# Mutating a helical minibinder against a PA14 domain-containing protein

The surface this binder covers, on a PA14 domain-containing protein from Hyphomicrobiales, consists mostly of loops, with small hydrophobic patches set among charged side chains. All the structures and binding effects described here are computed predictions, and none has been measured.

Target sequence: MHRRHAIIALCTLLAAPLSAAAQTPIAGLKPADPQPTADKLAAGLAVNYHFDFTTNISKLNENGKTVGAPITHLEWDMGSGKVLTSDKDDGVQAHIFGFIRFPAPGTYVFEVNSNDGVRLEIGGKKIWEDGDVHADRLSPAIPVAVPSAGLYPIKILYFERKNTATLEVFWALPGGKRSSIPADAIVHLKR

Starting binder, 64 residues: DSPIVRRIIAEMERLSAQSDAKLAEIEAAGIEADDDEGFAEHDRLVDQFYAAKGRLREQRRREQ

The predicted pose of the binder on its target:
């Protein structure tokens, strides 16, 4: 049984009011095949950490040797404190991975807010990348075509250089409004 | 948004653009990612961005 975490710092409003209506949805997402059975899954996303400084997602070490506690929600307004589930305030590179559950097929809309750099991949497709050092920066609305309900591989590469850190991922269900991704939508293979 | 809120948002956008320009200079100069002095001006602009963000949050609370 997974609990929803309280949404802490939802109100970042630096978003441009630009319409996403002209964007073709990202397509070709591949669901996990085979679909993992519940007995093989644990709550939250897995994370491996590498502790060193970087200025770009392209230089992030995806093969960090420190296993972190699972990422049980995707809305992190961390201030100057510890980054994600690590015990470090600065120089954190995170490879977050596992599965996201889509309850139905259709066009979802994703938004990603980050400080510093981020890359989001779902079902083998890059959904968003804003991979430089920057303060809080919200992506445009990103339409994503989900072909079937079920679990899809998800990968989030994230780094924070120094000072403050933010990582927030939102979705809108088909025909719905922007909302939090519920805790029971993110799982990983038991390690 | 009120005129006060729009002015704060514009300030945040200017600060973000200025910090991006500084980052480009830092990268072109080959400054290392852990070089605090080399990032000092970039980091000051980011601090001002977050100060403005705090003022935006407070202003919106007042306007509720």
């Amino acid at each position: 049984m997974h609990r929803r975490h309280a949404i802490i710092a939802l109100c970042t409003l630096l978003a441009a009011p630009l319409s996403a209506a002209a964007q073709t949805p990202i397509a070709g997402l591949k669901p996990a095949d085979p679909q993992p059975t519940a007995d093989k899954l644990a709550a939250g996303l897995a994370v491996n950490y590498h502790f060193d400084f970087t200025t770009n997602i392209s230089k992030l070490n995806e093969n960090g040797k420190t296993v972190g506690a699972p990422i049980t929600h995707l809305e992190w307004d961390m201030g100057s404190g510890k980054v994600l589930t690590s015990d470090k305030d600065d120089g954190v590179q995170a490879h977050i991975f596992g599965f996201i559950r889509f309850p139905a097929p259709g066009t979802y809309v994703f938004e990603v807010n980050s400080n510093d750099g981020v890359r989001l991949e779902i079902g083998g497709k890059k959904i968003w990348e804003d991979g430089d050092v920057h303060a809080d920066r919200l992506s445009p609305a990103i339409p994503v075509a989900v072909p079937s309900a079920g679990l899809y591989p998800i990968k989030i590469l994230y780094f924070e250089r120094k000072n403050t850190a933010t990582l927030e991922v939102f979705w809108a269900l088909p025909g719905g409004k922007r909302s939090s991704i519920p805790a029971d939508a993110i799982v990983h293979l038991k390690r | 948004d009120s005129p006060i809120v729009r002015r704060i948002i514009a300030e945040m956008e200017r600060l973000s653009a200025q910090s991006d320009a500084k980052l480009a200079e830092i990268e072109a100069a080959g400054i290392e990612a852990d070089d605090d002095e080399g990032f000092a001006e970039h980091d000051r602009l980011v601090d001002q961005f977050y100060a403005a963000k705090g003022r935006l949050r407070e202003q919106r609370r007042r306007e509720q």

In the binder's first helix, D20 forms a salt bridge with target R137, and L23 lies against target D132 and V133. In the connecting loop, A33 and D34 rest on target F53. The second helix brings D36 to target K162, F39 and D43 to target R161, and F49, Y50 and K53 to the target's A135–D136 stretch. Each variant is built on the running best, initially this design, and all mutations are in the binder.

1. F39V likely disfavors complex formation, and strongly, as no reliable binding mode is predicted. The phenylalanine ring lies against target R161, a good partner for an aromatic face. Valine is presumably too short to replace it.

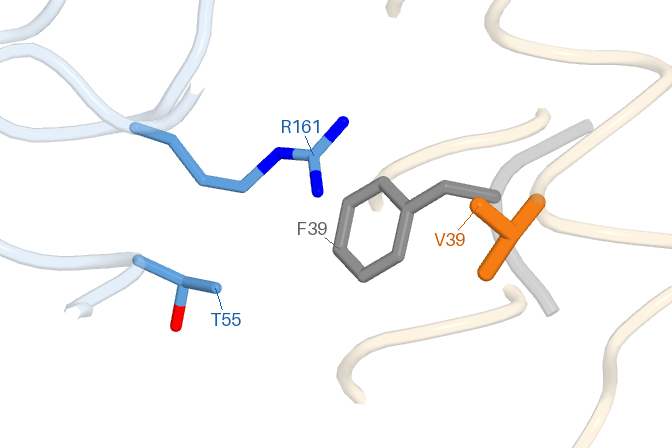
F39V laid onto the earlier pose near target T55 and R161, with the old side chain gray, the new one orange and target residues blue. Throughout, dashed lines are the polar contacts of just the one model drawn; only those that persist from model to model count as bonds in the text.

2. With D20N, predicted binding falls sharply. Asparagine keeps the size of aspartate but lacks the charge that pairs with target R137, and the binder can no longer be placed with confidence. That suggests the charge itself matters.

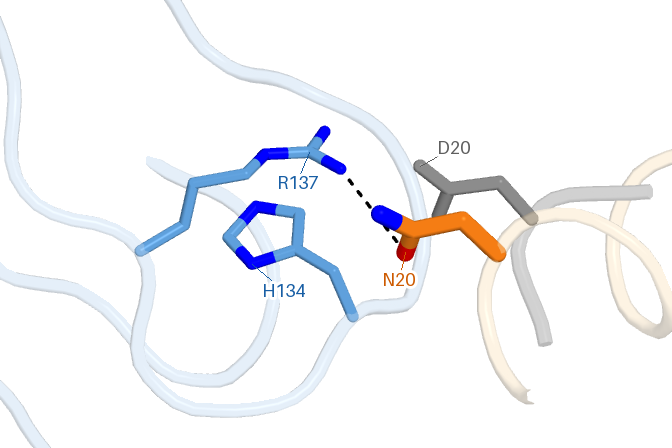
D20N with target H134 and R137.

3. For D34E, D36G, F39K and Y50V together, the predicted direction is downward. The binder docks differently: G36 loses the salt bridge to target K162, while E34 and K39 only graze target K59 and F53, respectively. V50 meets target D90, giving up the tyrosine's hydrogen bonds to target N115 and D136. No single mutation can be blamed.

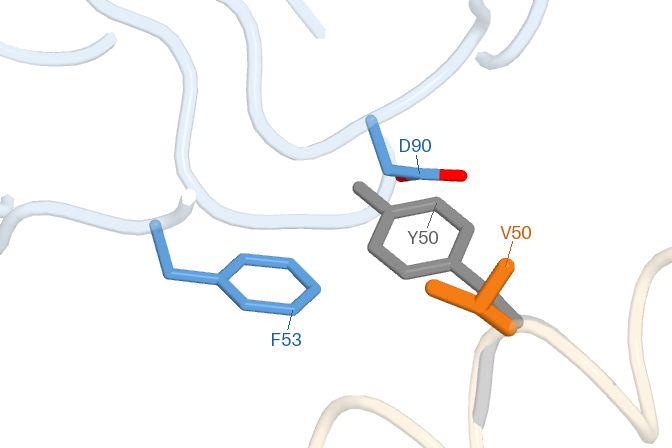
Y50V with target F53 and D90, the old binder laid onto the new pose.

4. A33S, K53D and R60F are predicted to disfavor the complex strongly, leaving no credible docking. A33 had nestled against target F53 and T54, and R60 had no lasting contact. K53D replaces the salt-bridge partner of target D136 with a like charge, a plausible cause that this variant does not isolate.

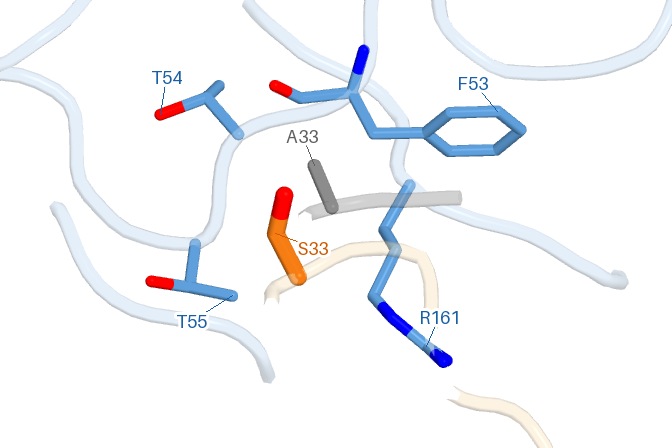
A33S with target F53, T54, T55 and R161.

5. With A24R, predicted binding goes up, and this becomes the running best. Neither side chain holds a steady contact with the target, so the effect seems indirect. The binder shifts, E27 hydrogen-bonds to target T55, F39 also reaches that threonine, and D34 gains a backbone hydrogen bond with target K162.

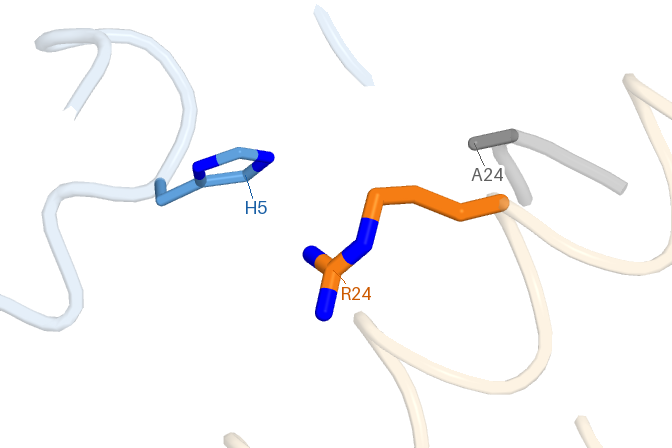
A24R with target H5.

6. For A10I, A33V and Y50H, the prediction points steeply downward, with no dependable placement. Position 10 had no steady contact. Valine may crowd the loop against target F53 and T54, and histidine may miss the tyrosine's hydrogen bonds, but these effects cannot be separated.

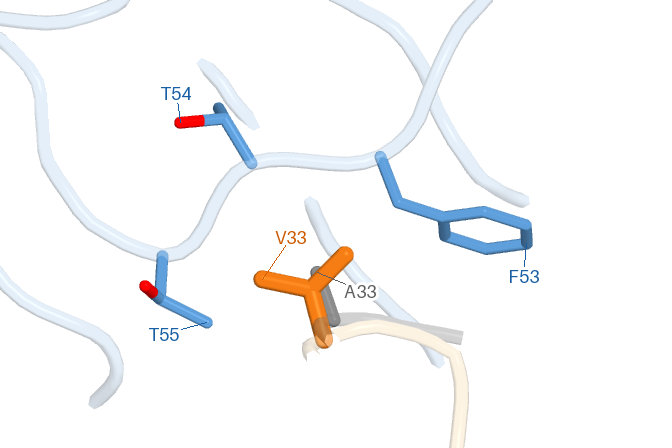
A33V with target F53, T54 and T55.

7. D20I is expected to disfavor complex formation heavily. Isoleucine merely brushes target R137, the binder shifts, and E27 loses its bond to target T55. Both a polar and a hydrophobic neutral replacement have now fared badly, which argues for the salt bridge.

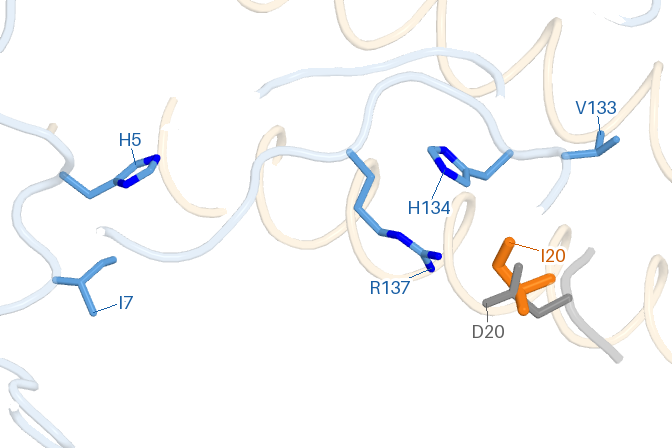
D20I with target V133, H134 and R137 among the residues drawn.

8. With L23F, modelled binding stays about where it was, and the mutation is not kept. The ring retains target D132 and V133 and adds T55, but the binder shifts and its E27 and F39 both let go of that threonine. Gain and loss apparently cancel.

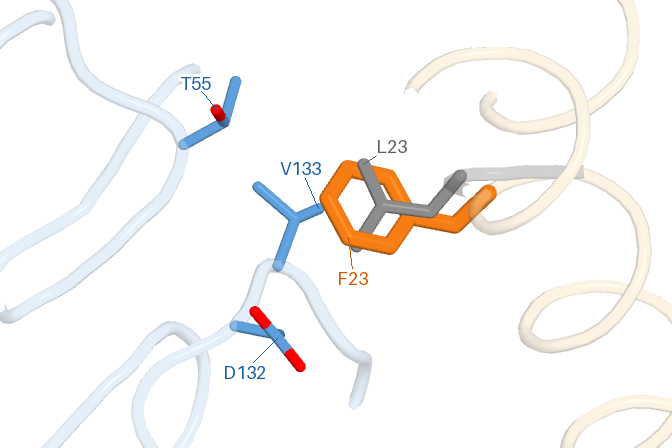
L23F with target T55, D132 and V133.

9. For L23F, F39W and Y50N, the predicted direction is upward, and all three join the running best. W39 keeps target T55 and R161 and extends to V133, which binder F23 also touches. N50 trades the tyrosine's network for a hydrogen bond to target T164. In the shifted complex, binder F49 and K53 settle against target D136, and K53 adds a salt bridge to target D77, although the hydrogen bonds from binder E27 and D34 go. Since L23F alone is neutral, the gain probably needs one or both of its companions.

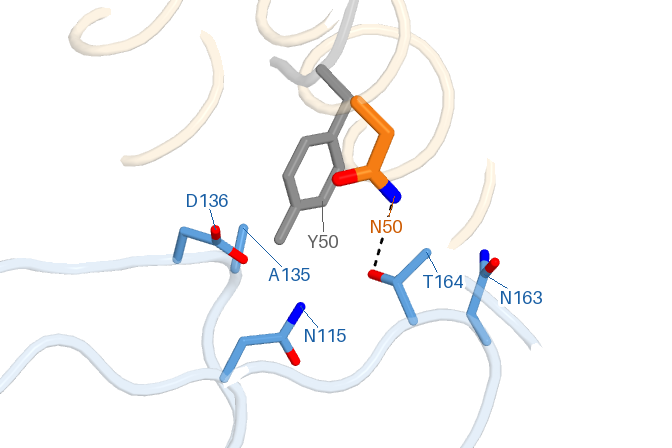
Y50N with target N115, A135, D136, N163 and T164.

10. D36E, F49D, K53R and R57M are predicted to disfavor the complex strongly. E36 still pairs with target K162, but R53 and M57 give up the salt bridges to target D77 and D136. Arginine keeps the charge at 53, yet scarcely reaches the target here. F49D also puts an acid near this acidic patch, probably adding to the cost.

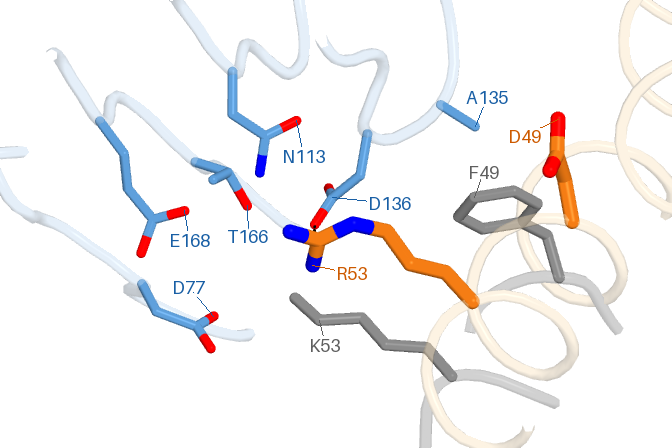
K53R and F49D with target D77, N113, A135 and D136 among the residues drawn.

11. With K53A, predicted binding drops steeply. Alanine reaches neither target D77 nor D136, and as the binder shifts, its R57, F23 and N50 lose contacts too. The lysine appears to hold the second helix in register on the acidic patch.

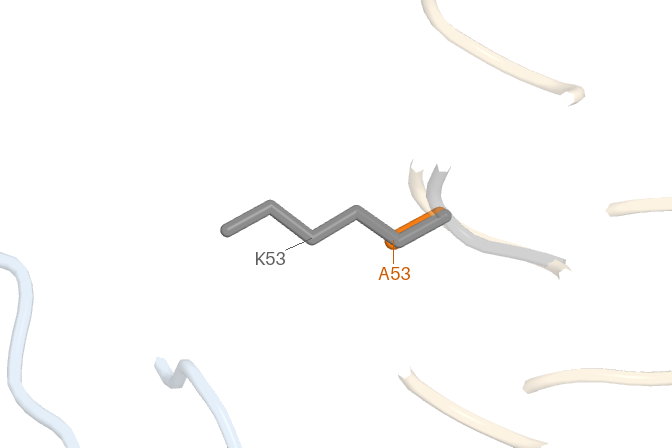
K53A, with the old binder laid onto the new pose.

12. For V5I, S19A, R24A and N50Y, the computed direction is downward. The first three positions make no steady contact before or after. Y50 recovers its hydrogen bonds to target N115 and D136, but binder K53 loses its bridge to target D77 and its close fit against D136. That trade may be unfavorable, though removing the helpful R24 could also explain the result.

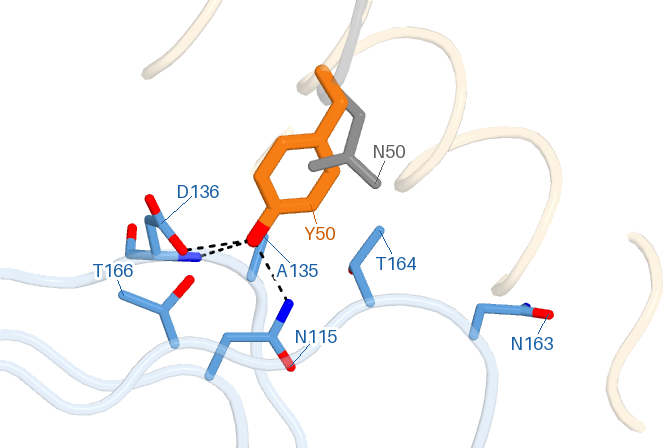
N50Y with target N115, A135, D136 and T164 among the residues drawn.

13. A33Y, D34E and D43K likely disfavor the complex severely, and no trustworthy arrangement is predicted. D43K turns the partner of target R161 into a like charge, while tyrosine adds bulk where the loop meets target F53. Either could be responsible, and D34E may contribute.

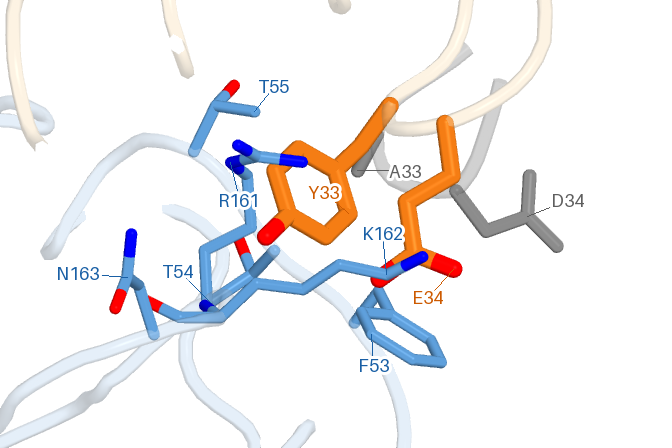
A33Y and D34E laid onto the earlier pose, near target F53, T54, T55, R161, K162 and N163.

14. With I9L, E32K, H42Y and V46L, predicted binding rises, and all four enter the running best. H42 and V46 only skimmed the surface, whereas Y42 sits against target V133 and L46 against target A135. Binder A33 also gains packing with target R161. L9 and K32 make no steady contact, so better hydrophobic coverage is the likeliest explanation, though no mutation is isolated.

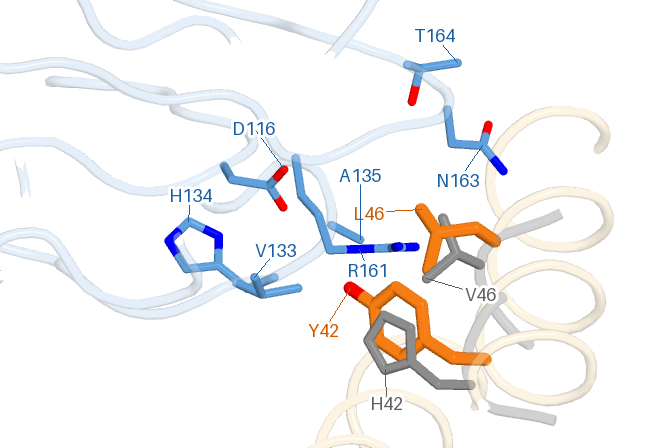
H42Y and V46L with target V133, A135, R161 and N163 among the residues drawn.

15. For D20E, F23E, A33E and R57P, the predicted direction is sharply downward. E20 keeps the bridge to target R137, and E33 still fits against target F53. However, E23 brings a negative charge beside target D132, and P57 loses the bridge to target D77 and may distort the helix. Those two look the more costly.

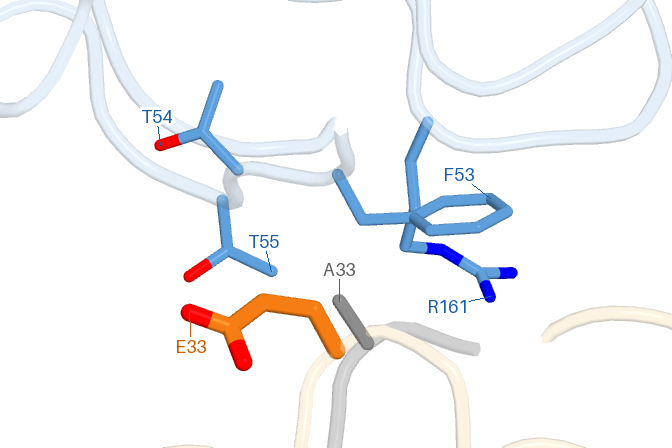
A33E with target F53, T54, T55 and R161.

16. L9I, Y42H and R57Y are expected to disfavor complex formation. Position 9 still has no steady contact, H42 makes only glancing contact with target V133 and R161, and Y57 offers target D77 a hydrogen bond in place of a salt bridge. Either interface change could account for the decline.

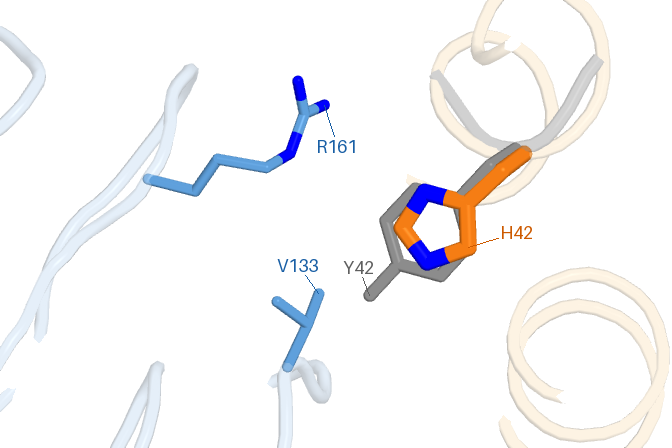
Y42H with target V133 and R161, the old binder laid onto the new pose.

17. With F49Y, predicted binding goes down. The ring stays on target A135 and D136, and the tyrosine adds a hydrogen bond to the D136 backbone. However, binder K53 loses its packing against that aspartate, and binder F23 leaves target T55. Accommodating the hydroxyl seems to cost more than the bond returns.

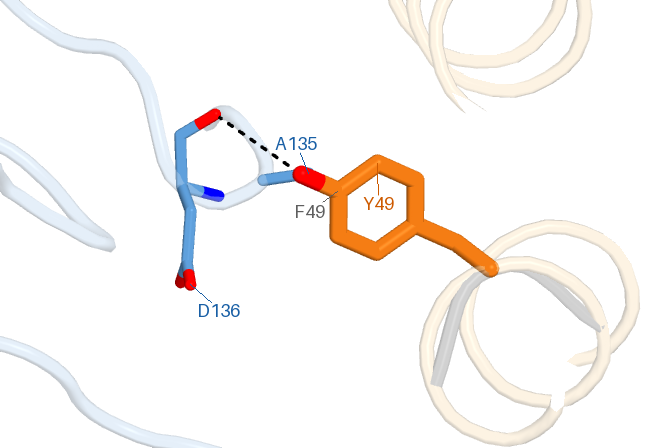
F49Y with target A135 and D136, the old binder laid onto the new pose.

The best design overall is variant 14, carrying I9L, L23F, A24R, E32K, F39W, H42Y, V46L and Y50N. Its interface is modelled with confidence, and it is predicted to bind far better than the starting design.

Final sequence: DSPIVRRILAEMERLSAQSDAKFREIEAAGIKADDDEGWAEYDRLLDQFNAAKGRLREQRRREQ

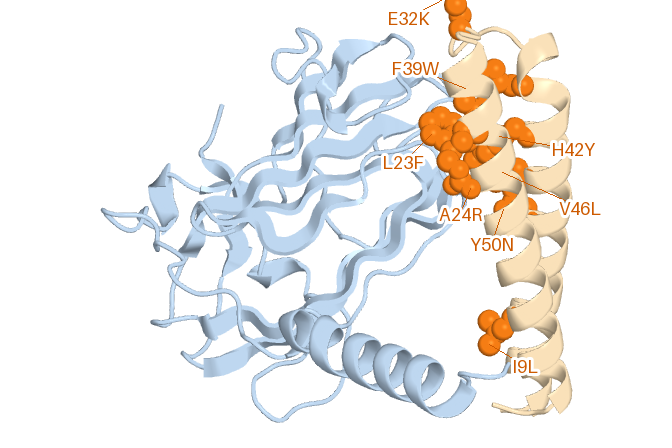
The final complex, with the target pale blue, the binder pale orange and side chains that differ from the start as orange spheres.

The predictions favor a binder that matches this target's charges and covers the hydrophobic patches between them. The clearest requirements, supported by single mutations, are an acid at binder position 20 for target R137, lysine at 53 for target D77 and D136, and a large aromatic at 39 against target R161. Phenylalanine is preferred to tyrosine at 49, and arginine at 24 helps without a steady contact of its own.

Support for the rest comes mainly from combined mutations and modelled contacts. These favor leucine or phenylalanine at 23 and tyrosine at 42 over target V133, leucine at 46 on target A135, asparagine at 50 by target T164, and a small alanine at 33 against target F53. Acids at 36 and 43 face target K162 and R161, and arginine at 57 faces target D77. The predictions argue against neutralizing or reversing the salt bridges, shrinking the aromatic at 39, placing acids near target D132 or D136, and adding a hydrogen bond at the expense of neighboring packing.